Side-chain variation in a minibinder against an archaeal selenoprotein

The surface covered by the binder lay where a helix of the target, an archaeal selenoprotein, ran beside the edge of a β-sheet, with loops at either end. The binder was a 64-residue miniprotein. All structures and effects on binding described here were predicted by computation, not measured.

Target sequence: MVDVSITFCVPCRFQQKAIQDADAILKEFGRRLASVRLVTGDDGVYDVAVDGRVIYSLDEEQRFPETNVLIARIRERLPDA

Starting binder sequence: SVYHYSLTELLTYHFDEIIKKYDNIIAELVVEFGDDGFSYLYKFVYDKNGNLLKAELVEKFILN

Predicted structure:
Amino acid sequence: MVDVSITFCVPCRFQQKAIQDADAILKEFGRRLASVRLVTGDDGVYDVAVDGRVIYSLDEEQRFPETNVLIARIRERLPDA
Amino acid sequence: SVYHYSLTELLTYHFDEIIKKYDNIIAELVVEFGDDGFSYLYKFVYDKNGNLLKAELVEKFILN
Repeated sequence: MVDVSITFCVPCRFQQKAIQDADAILKEFGRRLASVRLVTGDDGVYDVAVDGRVIYSLDEEQRFPETNVLIARIRERLPDA
Repeated sequence: SVYHYSLTELLTYHFDEIIKKYDNIIAELVVEFGDDGFSYLYKFVYDKNGNLLKAELVEKFILN
């Protein structure tokens, strides 16, 4: 089981996107996740991490993640059932 | 439609409350799965130095 976190810029008003991504991640993986954590941040951040390892960063990728890209990258880090 | 709490509505409500009441804080909303078939929503609030100010179980629910 893995922990997923989304750190998102509150002053930038990224909370709606973060909530939508968290909902989609929970619906896709369910109990294969240990937790999903939404963390407030600033400075334009939008980072998605699996077990503390950032798998998507707005700053690095220069665009918001498509939700399906997040799901694919998280799936790559889940143990096979 | 008639409706029980969705996860999206729970998360939106709790973040809207945090944003309205607090400026320049760190907060976390955490969904965890219990062995009992329930899901749990926790809220953690920290000061700017990372000291824990509040830790609270805010919802016990079944994820739909």

In the starting design, the binder's first strand paired with the target's sheet, with backbone hydrogen bonds from Ala27, Leu29 and Val31 to target Thr40, Leu38 and Val36, respectively. Alongside it, the binder's helix laid Leu7, Thr8, Leu11, Phe15 and Ile19 across a largely nonpolar patch. Each step made one edit to the template, meaning the best design up to that point.

(1) Phe38Glu left predicted affinity about the same. In the binder's second strand, the phenylalanine only grazed target Arg31, and so did the glutamate. An opposite charge near the arginine produced no salt bridge, and the starting design remained the template.

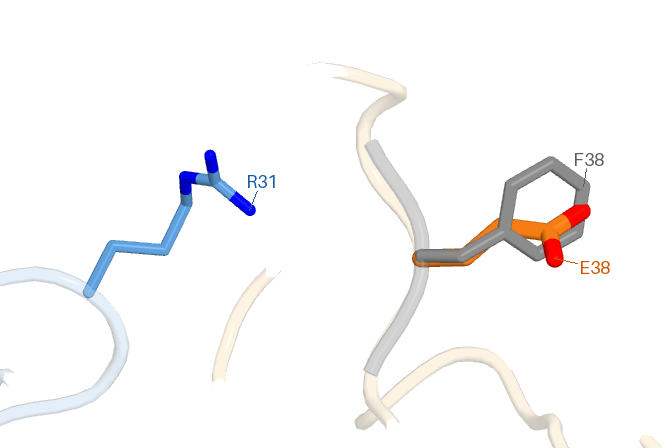
Phe38Glu beside target Arg31, with the old side chain in gray, the new one in orange and the target in blue. In every panel, a dashed line is a polar contact in that particular model; some don't hold up in repeat predictions, and the text doesn't count them.

(2) With Glu28Asp, computed binding went down, and the edit was dropped. Either acid at this first-strand position lay against target Arg37 and Val39 and formed a salt bridge with the arginine. The unchanged contacts did not explain the loss, although aspartate, shorter by a methylene group, may have reached its partners less comfortably.

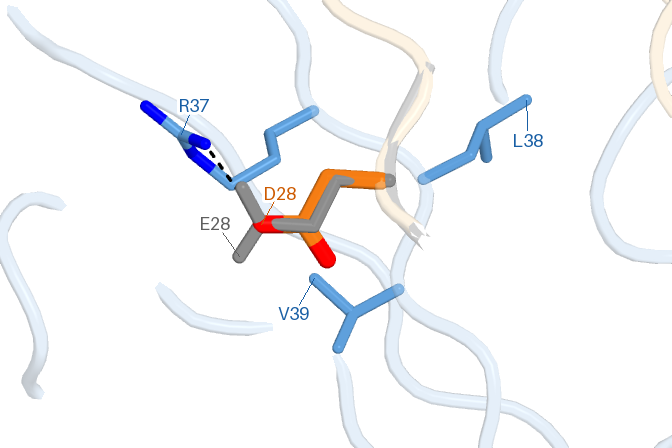
Glu28Asp with target Arg37, Leu38 and Val39.

(3) Leu10Met made the design more likely to bind, by the model, and entered the template. Neither side chain at this helix position held a steady contact with the target, so any benefit was presumably indirect, perhaps through packing within the binder.

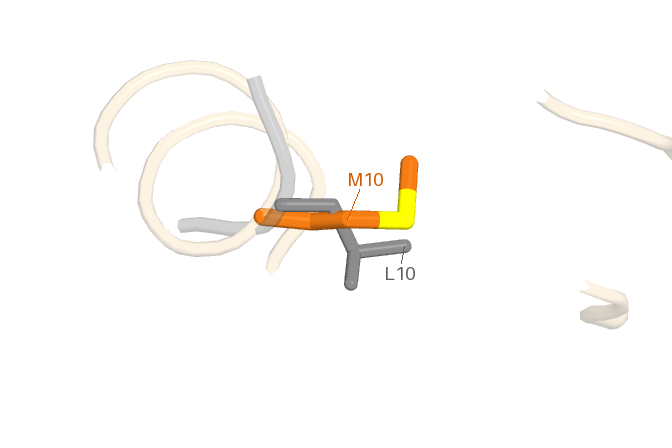
Leu10Met, with no target residue near enough to be drawn.

(4) Predicted affinity was lower after Val31Met. Methionine preserved both the contact with target Leu26 and the backbone hydrogen bond with target Val36. The compact, β-branched valine may simply have suited the paired strand better than a long, flexible chain, and it was retained.

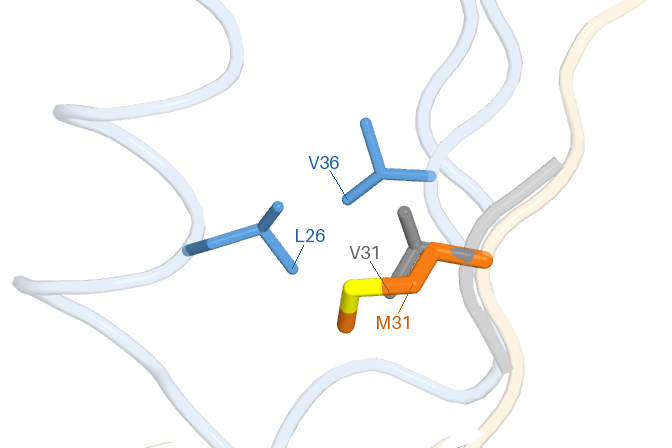
Val31Met with target Leu26 and Val36.

(5) Tyr5Ala raised computed binding and was carried forward with Met10. The residue sat in a loop ahead of the binder's helix and had no lasting contact with the target before or after the edit. The contacts therefore gave no reason why removing the ring helped.

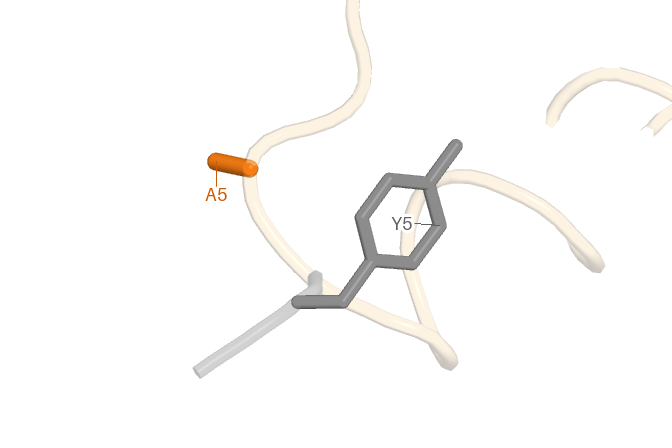
Tyr5Ala, with the old binder laid onto the new pose and no target residue close enough to show.

(6) After Ile62Lys, the design was about as likely to bind as the template, by the model. This loop position near the binder's C-terminus engaged the target with neither residue, which probably explained its tolerance of a charge. Isoleucine stayed.

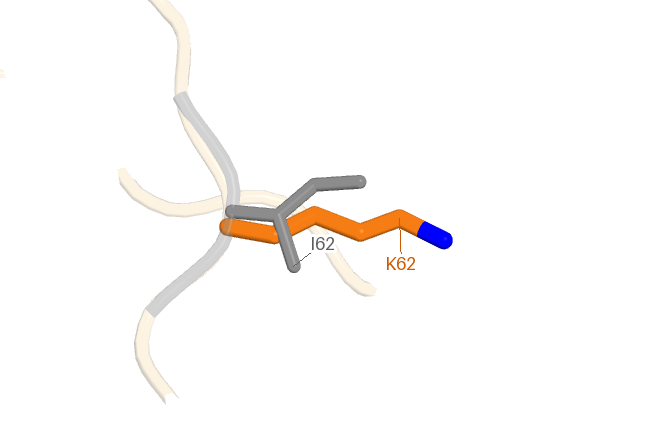
Ile62Lys, with no target residue within drawing range.

(7) Leu7Lys sent computed binding sharply down and was rejected. From the binder's helix, leucine had rested against target Asp23 and Leu26. Lysine kept those neighbors and added a salt bridge to Asp23, but the pairing apparently did not repay the cost of placing a charge beside the target's nonpolar Leu26.

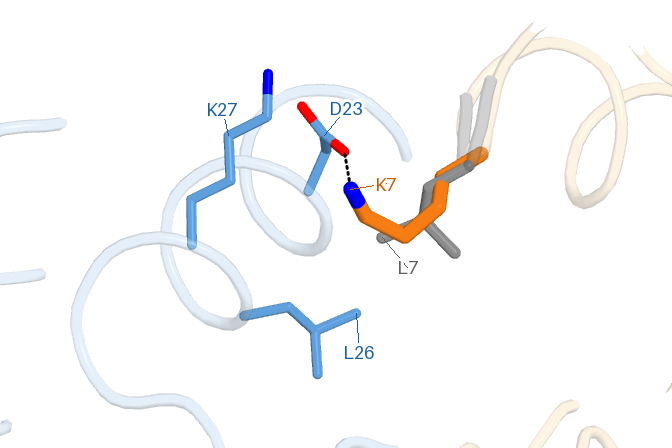
Leu7Lys with target Asp23, Leu26 and Lys27.

(8) Thr8Arg made little difference to predicted affinity and was not adopted. Threonine had touched target Ile19, whereas arginine also reached Gln20 and formed a salt bridge with Asp23 on the same target helix. Meanwhile, binder Phe15 exchanged its contacts with target Ile19 and Leu38 for contacts with Val10 and Gln15, so gains and losses may have cancelled.

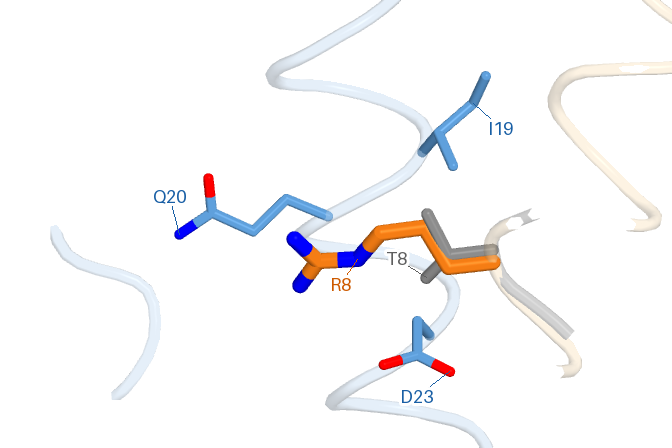
Thr8Arg with target Ile19, Gln20 and Asp23.

(9) By the model, Leu11Tyr left the design far less likely to bind. Leucine had reached from the binder's helix to both Ile19 in the target's helix and Leu38 in its sheet. Tyrosine touched these and target Ala22 as well, but its rigid ring and polar hydroxyl probably fitted the space poorly. The template kept leucine.

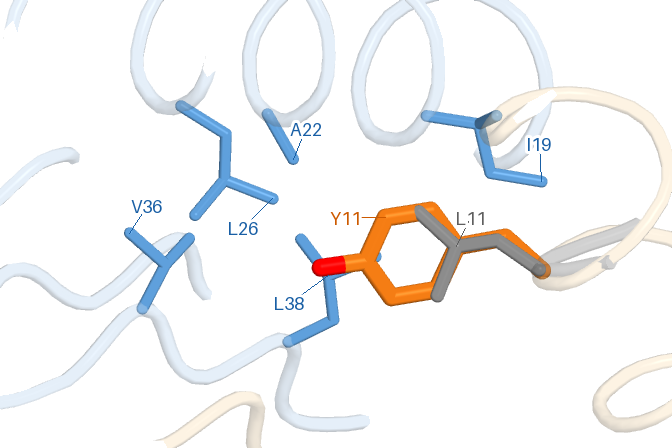
Leu11Tyr among target Ile19, Ala22, Leu26, Val36 and Leu38.

(10) Computed binding held roughly level with Thr8Met, so threonine remained. Like arginine, methionine extended beyond target Ile19 to Gln20 and Asp23, though without a salt bridge, and binder Phe15 changed partners in the same way. Extra reach at this position seemed to bring no net benefit, with or without a charge.

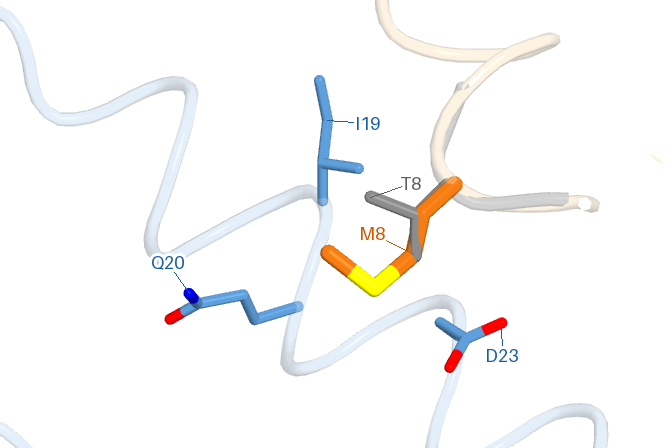
Thr8Met with target Ile19, Gln20 and Asp23.

(11) Leu11Val gave a much lower predicted affinity and was set aside. Valine still met target Ile19 and Leu38, but it is shorter than leucine and less favorable in a helix. Taken with the tyrosine result, this suggested that the site depended on side-chain size and shape as well as nonpolar character.

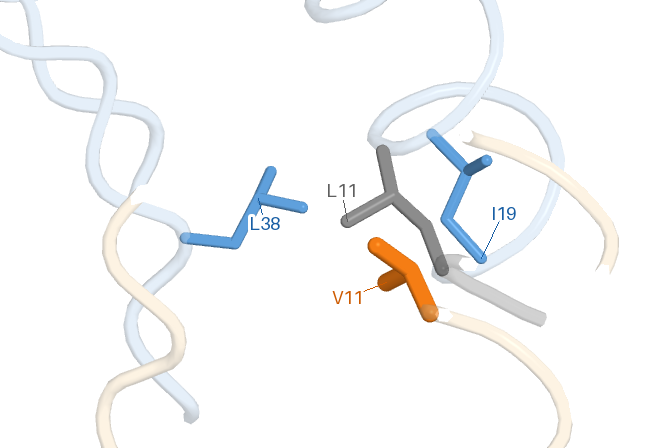
Leu11Val with target Ile19 and Leu38.

(12) With Leu29His, the design was far less likely to bind, by the model, and the template stood. Leucine had occupied the middle of the paired strand, hydrogen-bonded through its backbone to target Leu38. The variant could not be placed on the target with confidence, so its contacts were unknown. A polar ring may have disturbed the packing that supported the strand.

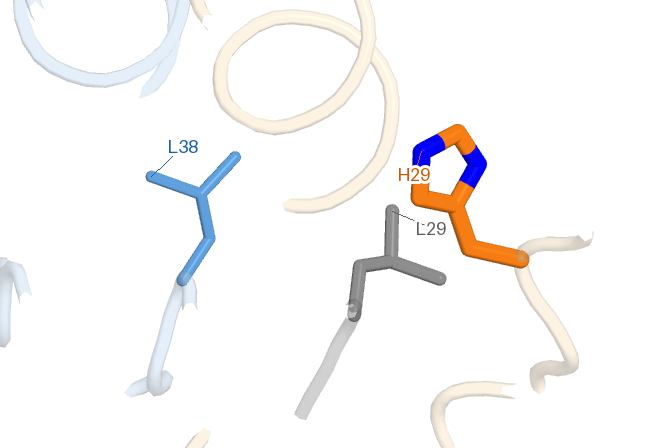
Leu29His near target Leu38, with the variant laid onto the earlier design's pose.

(13) Computed binding fell steeply with Leu11Arg, which was discarded. Arginine stayed against target Ile19 and formed a salt bridge with target Asp23, but gave up leucine's contact with target Leu38. As with tyrosine and valine, the likely cause was the loss of a close nonpolar fit, here compounded by a charge.

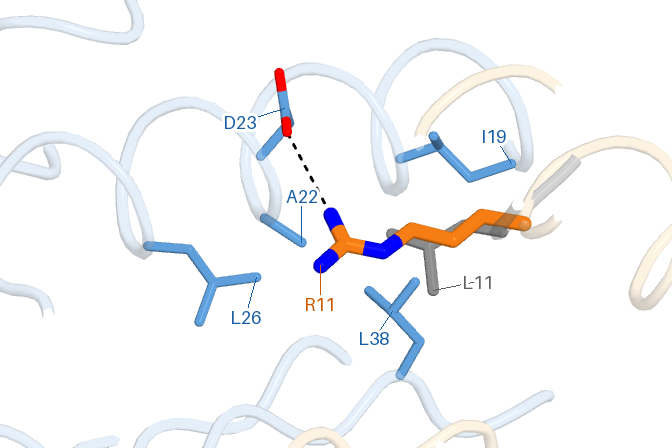
Leu11Arg among target Ile19, Ala22, Asp23, Leu26 and Leu38.

(14) Predicted affinity was higher with Ile19Phe, which joined Ala5 and Met10 in the template. In the binder's helix, isoleucine had touched Val10 in a target loop. Phenylalanine kept that contact and extended to target Thr40, suggesting that the larger ring filled space left open at this end of the interface.

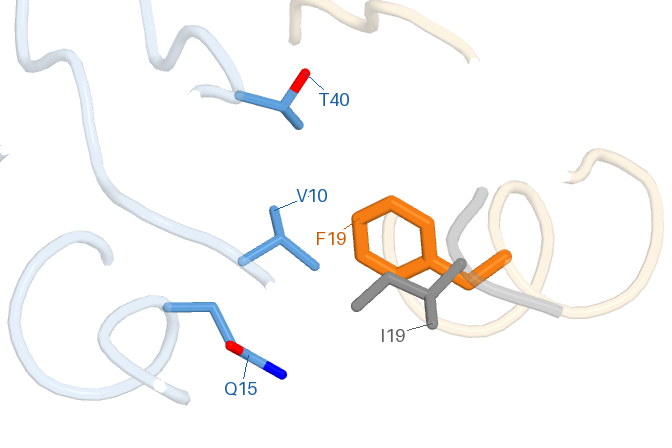
Binder Ile19Phe with target Val10, Gln15 and Thr40.

(15) Ala27Val lowered predicted affinity greatly and was not kept. The backbone hydrogen bonds from this strand position to target Thr40 survived, but binder Phe19 lost Thr40 and met target Gln15 instead, while binder Thr8 gained a hydrogen bond to target Asp23. The bulkier valine may have crowded the region where the Phe19 ring had settled.

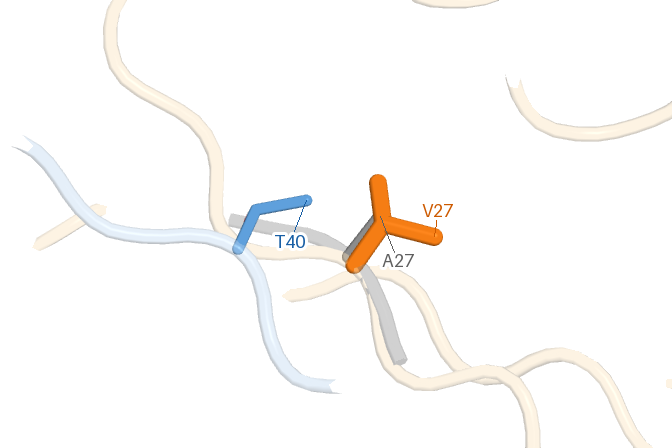
Ala27Val with target Thr40.

(16) Leu7Met left computed binding essentially unchanged, and leucine was retained. Methionine lay against target Asp23 and Leu26 as leucine had, and a new salt bridge between binder Lys48 and target Asp42 brought no evident gain. Set against the lysine result, this suggested that position 7 accepted a change of shape provided the side chain stayed nonpolar.

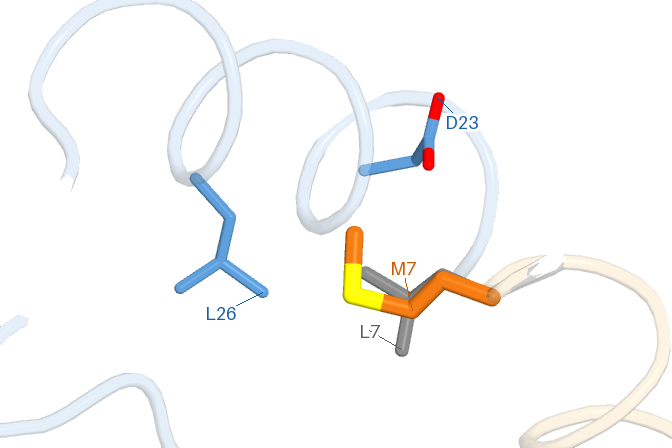
Leu7Met with target Asp23 and Leu26.

The best design overall was the template established in step 14, which combined Tyr5Ala, Leu10Met and Ile19Phe. Its predicted affinity was far higher than that of the starting design, and its interface was modelled with confidence. It preserved the original contacts, brought Phe19 against target Thr40, and showed a hydrogen bond from the backbone of binder Gly37 to target Arg31 that could not be assigned to a particular edit.

Final binder sequence: SVYHASLTEMLTYHFDEIFKKYDNIIAELVVEFGDDGFSYLYKFVYDKNGNLLKAELVEKFILN

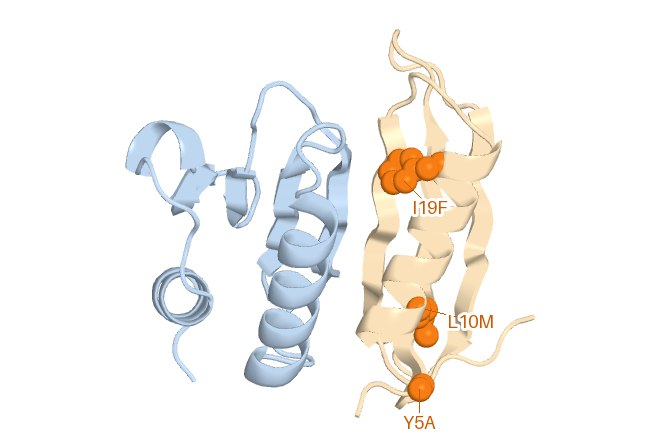
The whole final complex, with the target in pale blue, the binder in pale orange and the side chains that differ from the start as orange spheres.

Taken together, the predictions favored a binder that paired a strand with target Val36, Leu38 and Thr40 and covered the adjoining surface with well-fitted nonpolar side chains. Along the binder's strand, they preferred a small alanine at 27, glutamate over aspartate at 28 opposite target Arg37, leucine over histidine at 29, and valine over methionine at 31. Along its helix, they favored leucine or methionine at 7, leucine at 11 and an aromatic phenylalanine at 19. Binder Phe15 and Phe33 also lay broadly against the target, but neither was varied. Away from the interface, alanine at 5 and methionine at 10 were preferred for reasons the contacts did not reveal.

Binder positions 8, 38 and 62 tolerated the replacements tried without predicted gain. The changes the predictions most strongly disfavored were added bulk at 27, a polar ring at 29, a larger or smaller side chain at 11, and a positive charge at 7 or 11, even when it formed a salt bridge with target Asp23.